Biochemist: The target is the DNA/RNA-binding protein Alba, from Thermoproteota: MAVEENVVVIGKKPVTDYVLAAILLFNEGYDEVIIKGQGNNVSKAVDVYNALANRLQDGIELVDVKIDSVERGRRLVPVIEIKVRRKIV

The starting antibody Fv is: VH: QVQLVQSGAEVKKPGASVKVSCKGSGYNIKFFYIHWVRQAPGQRLEWIGEIYALEDRIKYNQKFKGRVTLTVDISASTAYMELSSLRSEDTAVYYCARLLGIRGFNIWGQGTLVTVSS VL: DVVMTQSPLSLPVTPGEPASISCRSSQSLLYSNGKTYLNWYLQKPGQSPQLLIYGASNRASGVPDRFSGSGSGTDFTLKISRVEAEDVGVYYCMQNLQLPFTFGQGTKVEIK

Here is the predicted structure of the unmutated complex.
Amino acid sequence: MAVEENVVVIGKKPVTDYVLAAILLFNEGYDEVIIKGQGNNVSKAVDVYNALANRLQDGIELVDVKIDSVERGRRLVPVIEIKVRRKIV
Amino acid sequence: QVQLVQSGAEVKKPGASVKVSCKGSGYNIKFFYIHWVRQAPGQRLEWIGEIYALEDRIKYNQKFKGRVTLTVDISASTAYMELSSLRSEDTAVYYCARLLGIRGFNIWGQGTLVTVSS
Amino acid sequence: DVVMTQSPLSLPVTPGEPASISCRSSQSLLYSNGKTYLNWYLQKPGQSPQLLIYGASNRASGVPDRFSGSGSGTDFTLKISRVEAEDVGVYYCMQNLQLPFTFGQGTKVEIK
């Protein structure tokens, strides 16, 4: 629970808010940030990654994409975790 | 300079409520966790809860669940902690602090003394 | 909840001499990412707590190098190589691995 400090969980706010959140985590000294989307926010998590990559260009690299699902009641809810790493340029 | 500035001391009677404010300057409060911690006289520090406006995340120490409410007014850059049904053992200095993950609480408010007495 | 236990609770010191404070957690603070979620704070008289050490052994920005932290798992130590008058106050360990975050009882360091 507390150890998810380098995770940006995508919700209802604009894509630009989540992009800025990721940048602020890099500025706080995290080397890696995870962009996490669930359900209706899976595509938005990809939008956030693409916007972050467009803004930072060679300053980040895509490390890993984890595709998973979680049970919520009797439903499987899709999950994406996009791991990005800060590069020192 | 990043700072957290809290509202002034309060004196309350048992059964009342108190609302402590924590104004952040030098950064956008939307994008950072704000935690609340208290310290009764001569006692250890005690974690109350956390709030993160960006993700609408609020977690409470179960000890205070039902009596504490955390909120953030983003436009005012201010976090609030409200504690209801006050008891004499709630007399303490209440702090807000910004968490930096594994790096702990690197920025603290100056503290707000809340005294609960008959 | 993770229980944090400090010793000693009172530590009178002579300036220029070393000091050592112990902290034990009721469960491991080492997480699967290889990081240890143990902090040390100093609360000087009349002040808010200030961060000294994070991750068991890393000094926070601006903290003098006479402060060092060590340990892993459940046993941790804060050392002050040469105590100065400005180091008086109450020292707390804290775990930030799981909620609720929990603090030790505190160790009051004072000049004798």

Structural biologist: Every structure and binding outcome we discuss is computed, not measured.

Biochemist: Numbering sequentially along the heavy chain (HC) and light chain (LC), take HC Lys30 to Glu, in CDR-H1. The lysine forms a salt bridge with Alba's Asp17. Is this mutant predicted to be the better binder?

Structural biologist: No, it is predicted to be far worse, and it has no reliable bound pose. The substitution puts a negative charge beside an aspartate, probably turning attraction into repulsion. The starting design remains the parent, the best so far.

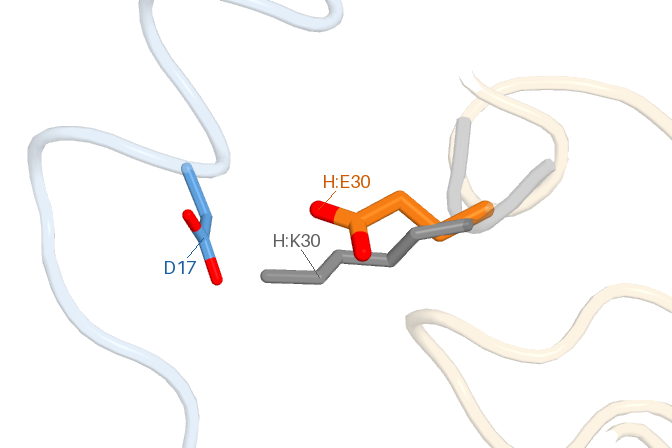
HC Lys30 to Glu is overlaid on the parent's pose near target Asp17, with the old side chain gray, the new one orange and the target blue. Here and below, any dashes link polar atoms that lie close in one sampled model; the text goes by what most predictions agree on, which may be fewer bonds.

Biochemist: In the same loop, HC Phe32 rests against Alba's Glu28. Would the HC Phe32 to His mutant outcompete the parent?

Structural biologist: No, it is predicted to lose by a wide margin. Its placement is uncertain, but the smaller, more polar ring may be a poor replacement for phenylalanine's broad packing surface.

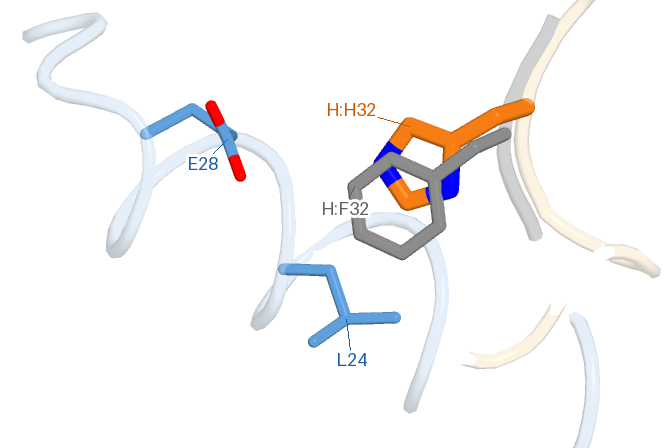
HC Phe32 to His is shown with target Leu24 and Glu28.

Biochemist: HC Glu55, in CDR-H2, lies against Alba's Val9 and hydrogen-bonds to its backbone. Would HC Glu55 to Tyr disrupt binding?

Structural biologist: Yes, predicted binding is severely disrupted, and no clear pose emerges. A bulky phenol probably cannot stand in for the carboxylate as a hydrogen-bond acceptor along that strand.

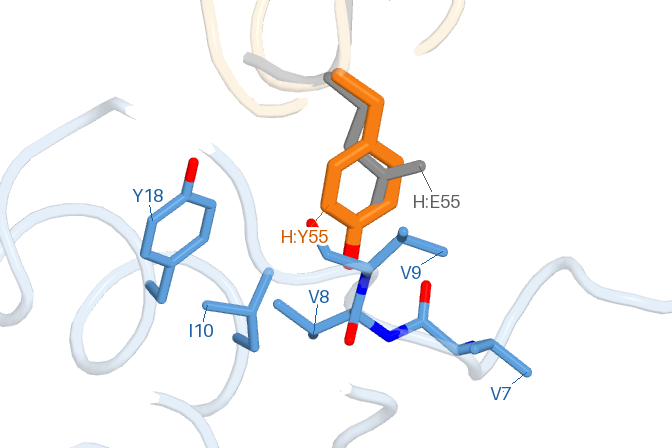
HC Glu55 to Tyr is overlaid on the parent's pose near target Val9 and Tyr18.

Biochemist: HC Phe31, in CDR-H1, covers Asp17, Leu20, Ala21 and Leu24 on Alba's helix, while HC Arg57, in CDR-H2, grazes Alba's Met1. What happens if we combine HC Phe31 to Val with HC Arg57 to Tyr?

Structural biologist: Modelled binding gets much weaker, with no dependable pose. Valine may be too short to cover that largely hydrophobic patch, though either substitution could be responsible.

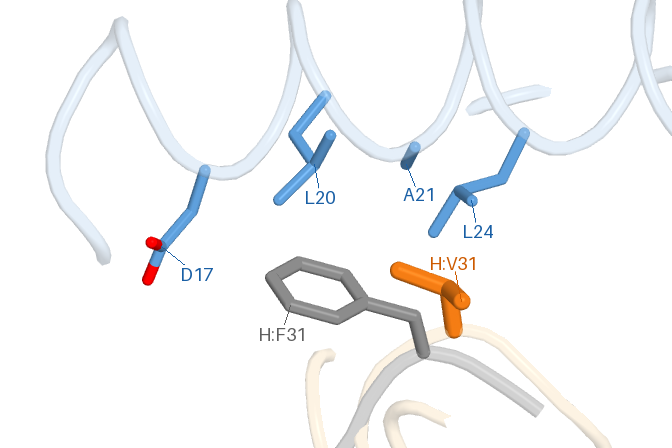
HC Phe31 to Val is overlaid on the parent's pose near target Asp17, Leu20, Ala21 and Leu24.

Biochemist: Now pair HC Phe31 to Val, over that helix, with LC Tyr31 to Leu, in CDR-L1, where the tyrosine contacts Alba's Val3. Would that hurt the antibody's grip?

Structural biologist: Yes, it is expected to weaken binding greatly, and the new contacts are unclear. Losing two aromatic rings may cost packing in both places. Both valine mutants fare badly, but neither isolates the valine's effect.

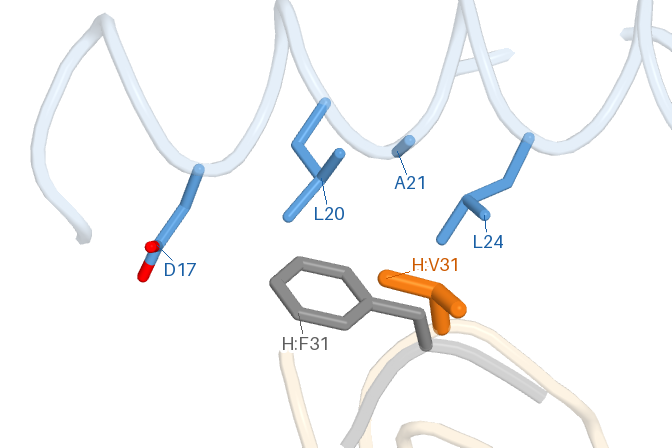
Target Asp17, Leu20, Ala21 and Leu24 appear beside HC Phe31 to Val, superimposed on the parent's pose.

Biochemist: HC Gly101, in CDR-H3, only brushes Alba's Glu5 and Tyr30. Is the HC Gly101 to Arg mutant predicted to bind better?

Structural biologist: No, it is predicted to be far worse, and it finds no convincing pose despite the nearby glutamate. The loop may need glycine's small size or backbone freedom.

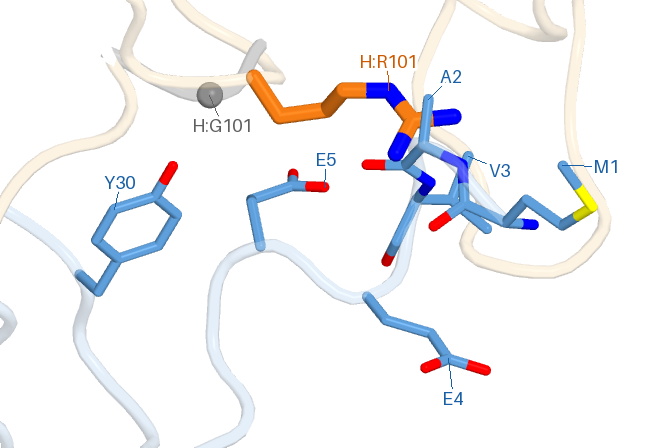
HC Gly101 to Arg is overlaid on the parent's pose near target Met1 through Glu5 and Tyr30.

Biochemist: HC Phe31 to Arg, on its own, replaces the ring covering Alba's Asp17, Leu20, Ala21 and Leu24. Would this mutant outcompete the parent?

Structural biologist: No, it is expected to lose heavily, with no settled pose. Even with Alba's Asp17 close by, a charged side chain probably suits the leucine and alanine surface poorly.

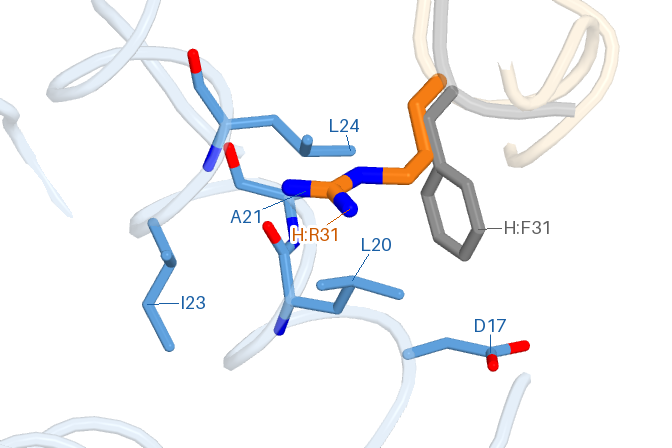
HC Phe31 to Arg is overlaid on the parent's pose near target Asp17, Leu20, Ala21 and Leu24.

Biochemist: Return to the glycine that lightly touches Alba's Glu5 and Tyr30. Would HC Gly101 to Trp disrupt binding?

Structural biologist: Yes, predicted binding is weaker, though by a smaller margin than with arginine at this position. The pose is again uncertain. With both a charged and an aromatic replacement falling short, crowding or lost flexibility seems a likelier cause than charge alone.

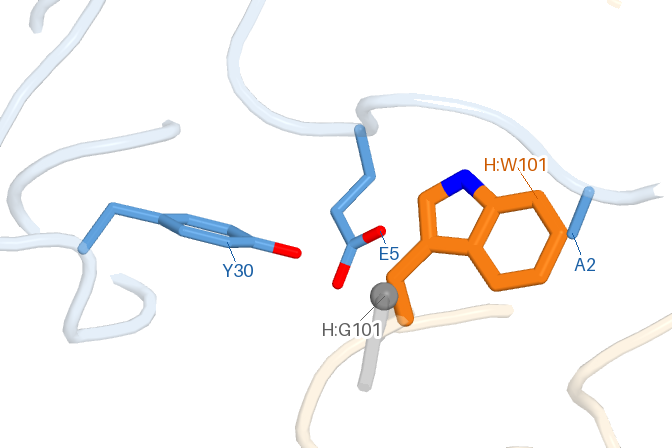
HC Gly101 to Trp is shown with target Ala2, Glu5 and Tyr30.

Biochemist: HC Phe31 to Tyr comes with HC Ile102 to Lys. The phenylalanine lies on Alba's helix, and the CDR-H3 isoleucine skims Alba's Glu5 and Tyr30. What happens to binding?

Structural biologist: Computed binding gets much weaker, and the mutant cannot be placed reliably. Both substitutions add polarity that could be costly to bury, but their effects cannot be separated.

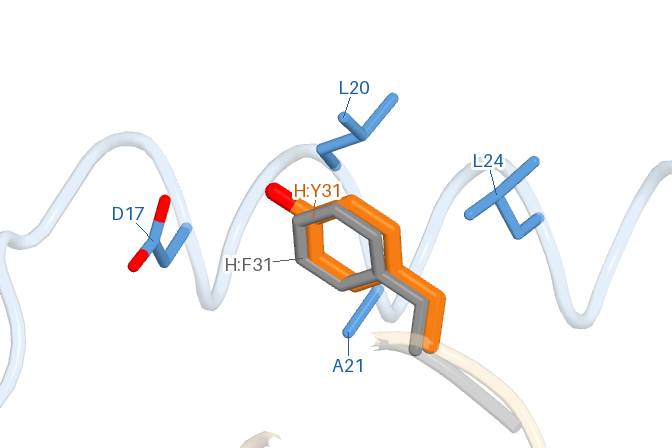
HC Phe31 to Tyr is overlaid on the parent's pose near target Asp17, Leu20, Ala21 and Leu24.

Biochemist: Consider HC Phe32 to Arg with LC Tyr31 to Asp, replacing the rings that meet Alba's Glu28 and Val3, respectively. Would this hurt the grip?

Structural biologist: Yes, predicted binding weakens sharply, leaving no trustworthy pose. Lost aromatic packing may be the cause, and aspartate could be unwelcome near Alba's acidic N-terminal segment. Neither substitution can be blamed alone.

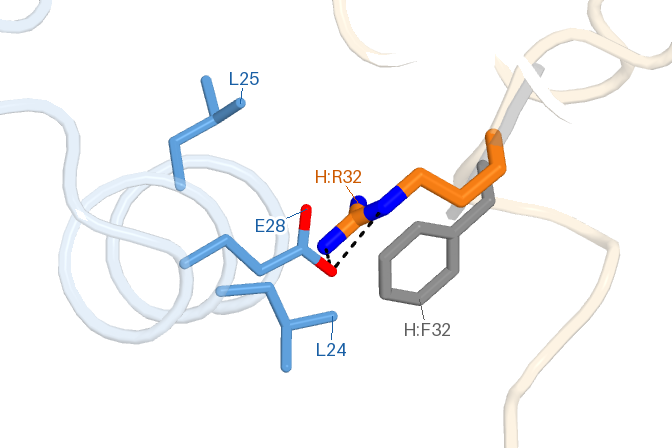
HC Phe32 to Arg is shown with target Leu24, Leu25 and Glu28.

Biochemist: HC Leu100, in CDR-H3, sits against Alba's Glu28. Is the HC Leu100 to Lys mutant predicted to be the better binder?

Structural biologist: No, it is predicted to be worse. Lysine keeps that packing contact but forms no salt bridge, so it may pay for shedding water without gaining a charge pair in return.

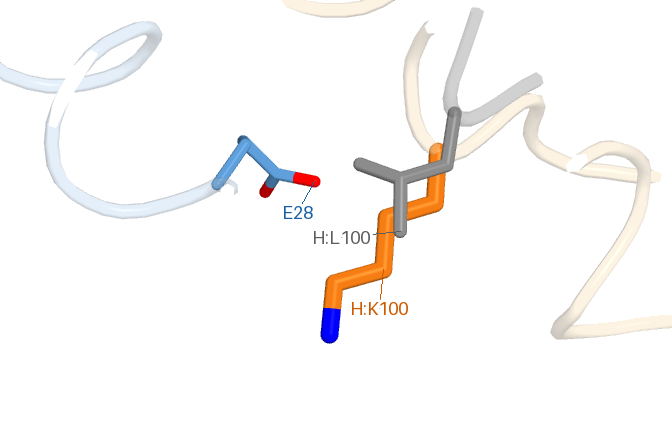
HC Leu100 to Lys is shown with target Glu28.

Biochemist: HC Glu55 to Ile replaces the side chain that hydrogen-bonds to the backbone of Alba's Val9. Would this mutant outcompete the parent?

Structural biologist: No, the prediction puts it far behind, without a clear pose. Isoleucine's side chain cannot hydrogen-bond. Taken with the tyrosine result at this position, this suggests that packing cannot replace the carboxylate.

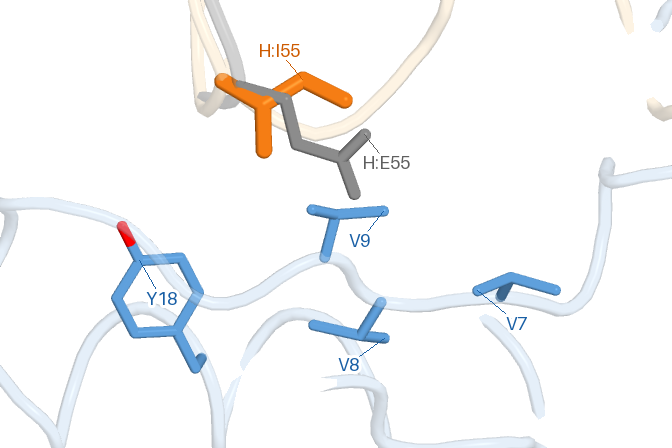
HC Glu55 to Ile is overlaid on the parent's pose near target Val9 and Tyr18.

Biochemist: Next door in CDR-H2, HC Leu54 nestles against Alba's Asp17 and Tyr18. Would HC Leu54 to Arg disrupt binding?

Structural biologist: Yes, modelled binding is badly disrupted, and the pose is unresolved. Arginine probably spoils a compact nonpolar fit, and it may bring positive charge too near Alba's Lys13.

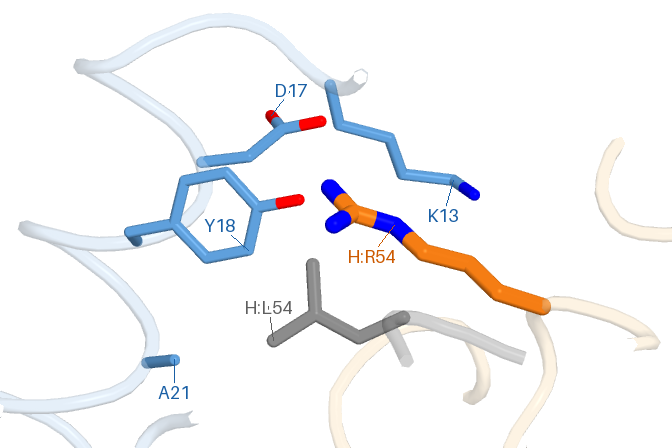
HC Leu54 to Arg is overlaid on the parent's pose near target Lys13, Asp17, Tyr18 and Ala21.

Biochemist: HC Arg98, in CDR-H3, makes a salt bridge with Alba's Glu28. LC Tyr37, in CDR-L1, contacts Alba's Val3 and hydrogen-bonds to its Glu5. What happens with HC Arg98 to Ser plus LC Tyr37 to Ala?

Structural biologist: Predicted binding gets far weaker, with no credible pose. Both replacements are probably too short to reach the old partners, though which loss matters more is unknown. The parent is still the starting design.

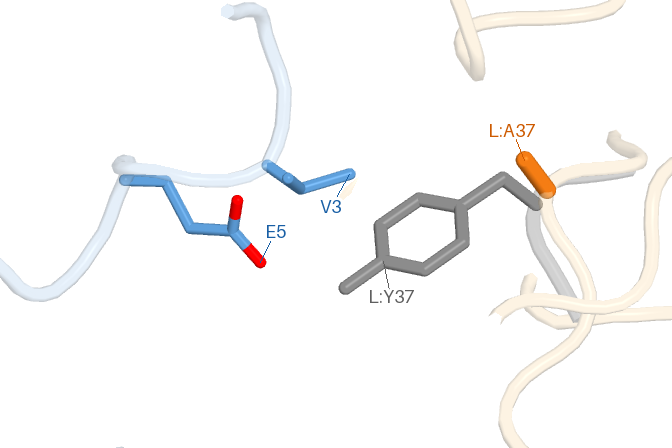
LC Tyr37 to Ala is overlaid on the parent's pose near target Val3 and Glu5.

Biochemist: HC Phe105, in CDR-H3, makes no consistent contact with Alba. Would HC Phe105 to Lys hurt the grip?

Structural biologist: No, it is predicted to improve it greatly. The lysine settles against Alba's Glu28, and the pose shifts. HC Arg98 gains a salt bridge with target Glu5, and HC Leu100 moves from target Glu28 to Glu5. LC Tyr37 loses its hydrogen bond to that Glu5 but gains packing against target Ala2. Extra positive charge here probably suits the acidic surface, and the rearrangement may contribute too. This mutant becomes the parent.

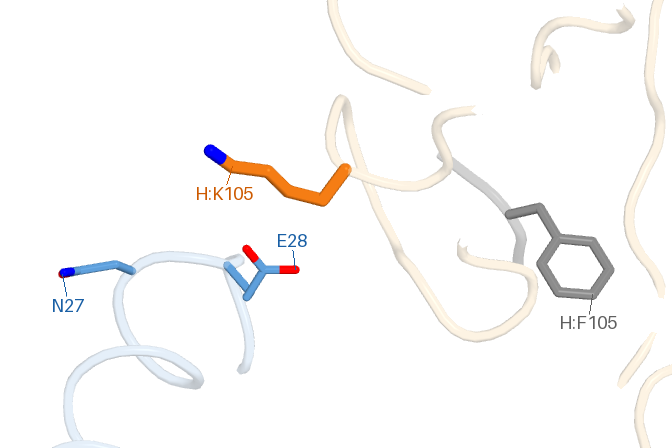
HC Phe105 to Lys is shown near target Asn27 and Glu28, with the old binder overlaid on the new pose.

Biochemist: In this parent, the backbone of HC Ala53, in CDR-H2, hydrogen-bonds to Alba's Lys13. Is the HC Ala53 to Pro mutant predicted to be the better binder?

Structural biologist: Yes, it is predicted to be better, although proline only grazes that lysine. HC Leu54 picks up packing against target Asp17, and HC Glu55 leaves target Val9 to pack against and hydrogen-bond with target Tyr18. HC Tyr33 loses its packing against target Val3. Proline restricts the backbone, so it may hold the loop in a shape that suits Alba's helix. It is carried forward with HC Lys105.

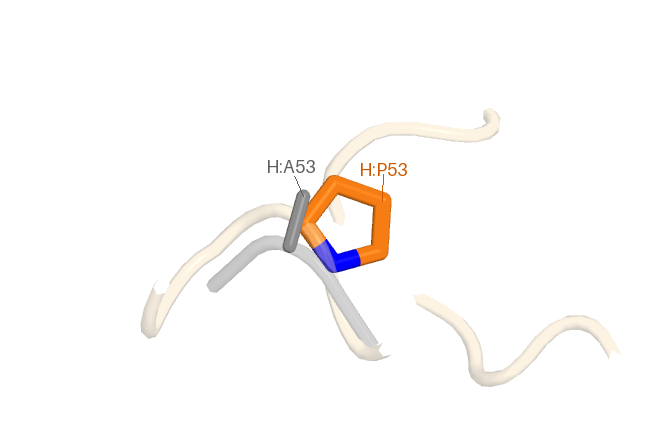
HC Ala53 to Pro is shown with no target residue close enough to be drawn.

Biochemist: LC Tyr31 now rests on Alba's Met1, and LC Asn96, in CDR-L3, just reaches Alba's Ala2. Would a mutant with LC Tyr31 to Met and LC Asn96 to Thr outcompete the parent?

Structural biologist: Yes, it is predicted to, and both are kept. Methionine retains the contact with target Met1, and threonine's touch on target Ala2 is still slight. Elsewhere, HC Phe31, Tyr33 and Leu54 gain packing against target Asp17, Val3 and Lys13, respectively. The local contacts don't explain the gain, and neither substitution can take the credit alone.

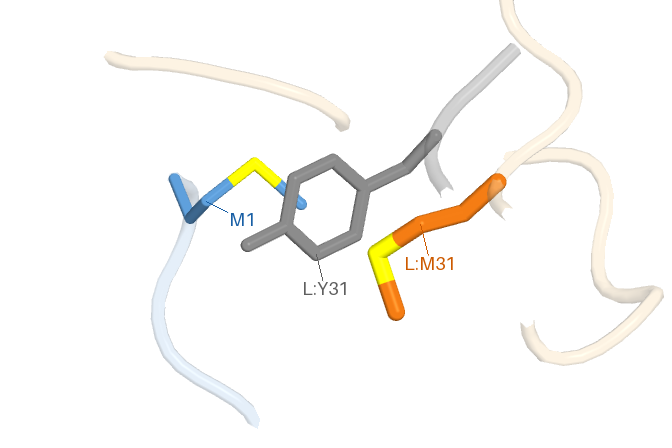
LC Tyr31 to Met is shown with target Met1.

Biochemist: Which design comes out best overall?

Structural biologist: The one combining HC Phe105 to Lys, HC Ala53 to Pro, LC Tyr31 to Met and LC Asn96 to Thr. It is predicted to bind far better than the start, with a confidently modelled interface.

Its sequence is: VH: QVQLVQSGAEVKKPGASVKVSCKGSGYNIKFFYIHWVRQAPGQRLEWIGEIYPLEDRIKYNQKFKGRVTLTVDISASTAYMELSSLRSEDTAVYYCARLLGIRGKNIWGQGTLVTVSS VL: DVVMTQSPLSLPVTPGEPASISCRSSQSLLMSNGKTYLNWYLQKPGQSPQLLIYGASNRASGVPDRFSGSGSGTDFTLKISRVEAEDVGVYYCMQTLQLPFTFGQGTKVEIK

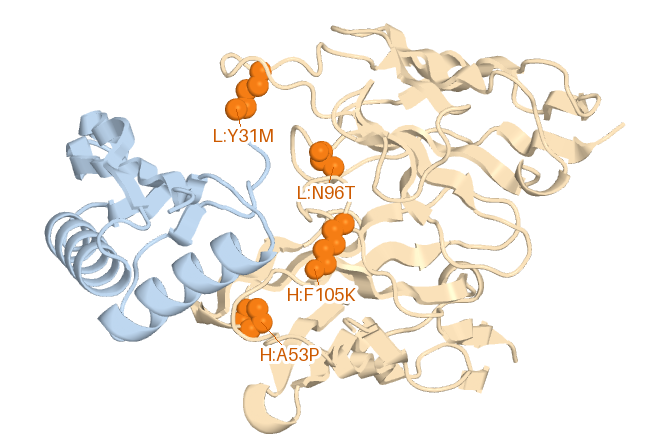
The whole final complex shows Alba in pale blue and the antibody in pale orange, with side chains that differ from the start as orange spheres.

Biochemist: So what does Alba want from a binder?

Structural biologist: The predictions favor well-placed positive charges facing its acidic residues: HC Lys30 at target Asp17, HC Arg98 at target Glu5 and Glu28, and HC Lys105 at target Glu28. Along Alba's helix, they favor nonpolar packing from HC Phe31, Phe32 and Leu54, with proline at HC position 53 and the HC Glu55 carboxylate hydrogen-bonding to target Tyr18.

In CDR-H3, they favor keeping HC Gly101 between Leu100 and Ile102, whose backbones hydrogen-bond to target Tyr30. Alba's N-terminal segment is held by packing and hydrogen bonds: LC Met31 meets its Met1, the LC Leu97 backbone its Ala2, HC Tyr33 its Val3, and LC Tyr37 its Glu4.

The predictions disfavor reversing the charge at HC position 30, removing the carboxylate at HC position 55, adding bulk at HC position 101, and trading established nonpolar contacts for charged ones. The one added charge that improves predicted binding replaces a residue with no consistent contact to lose.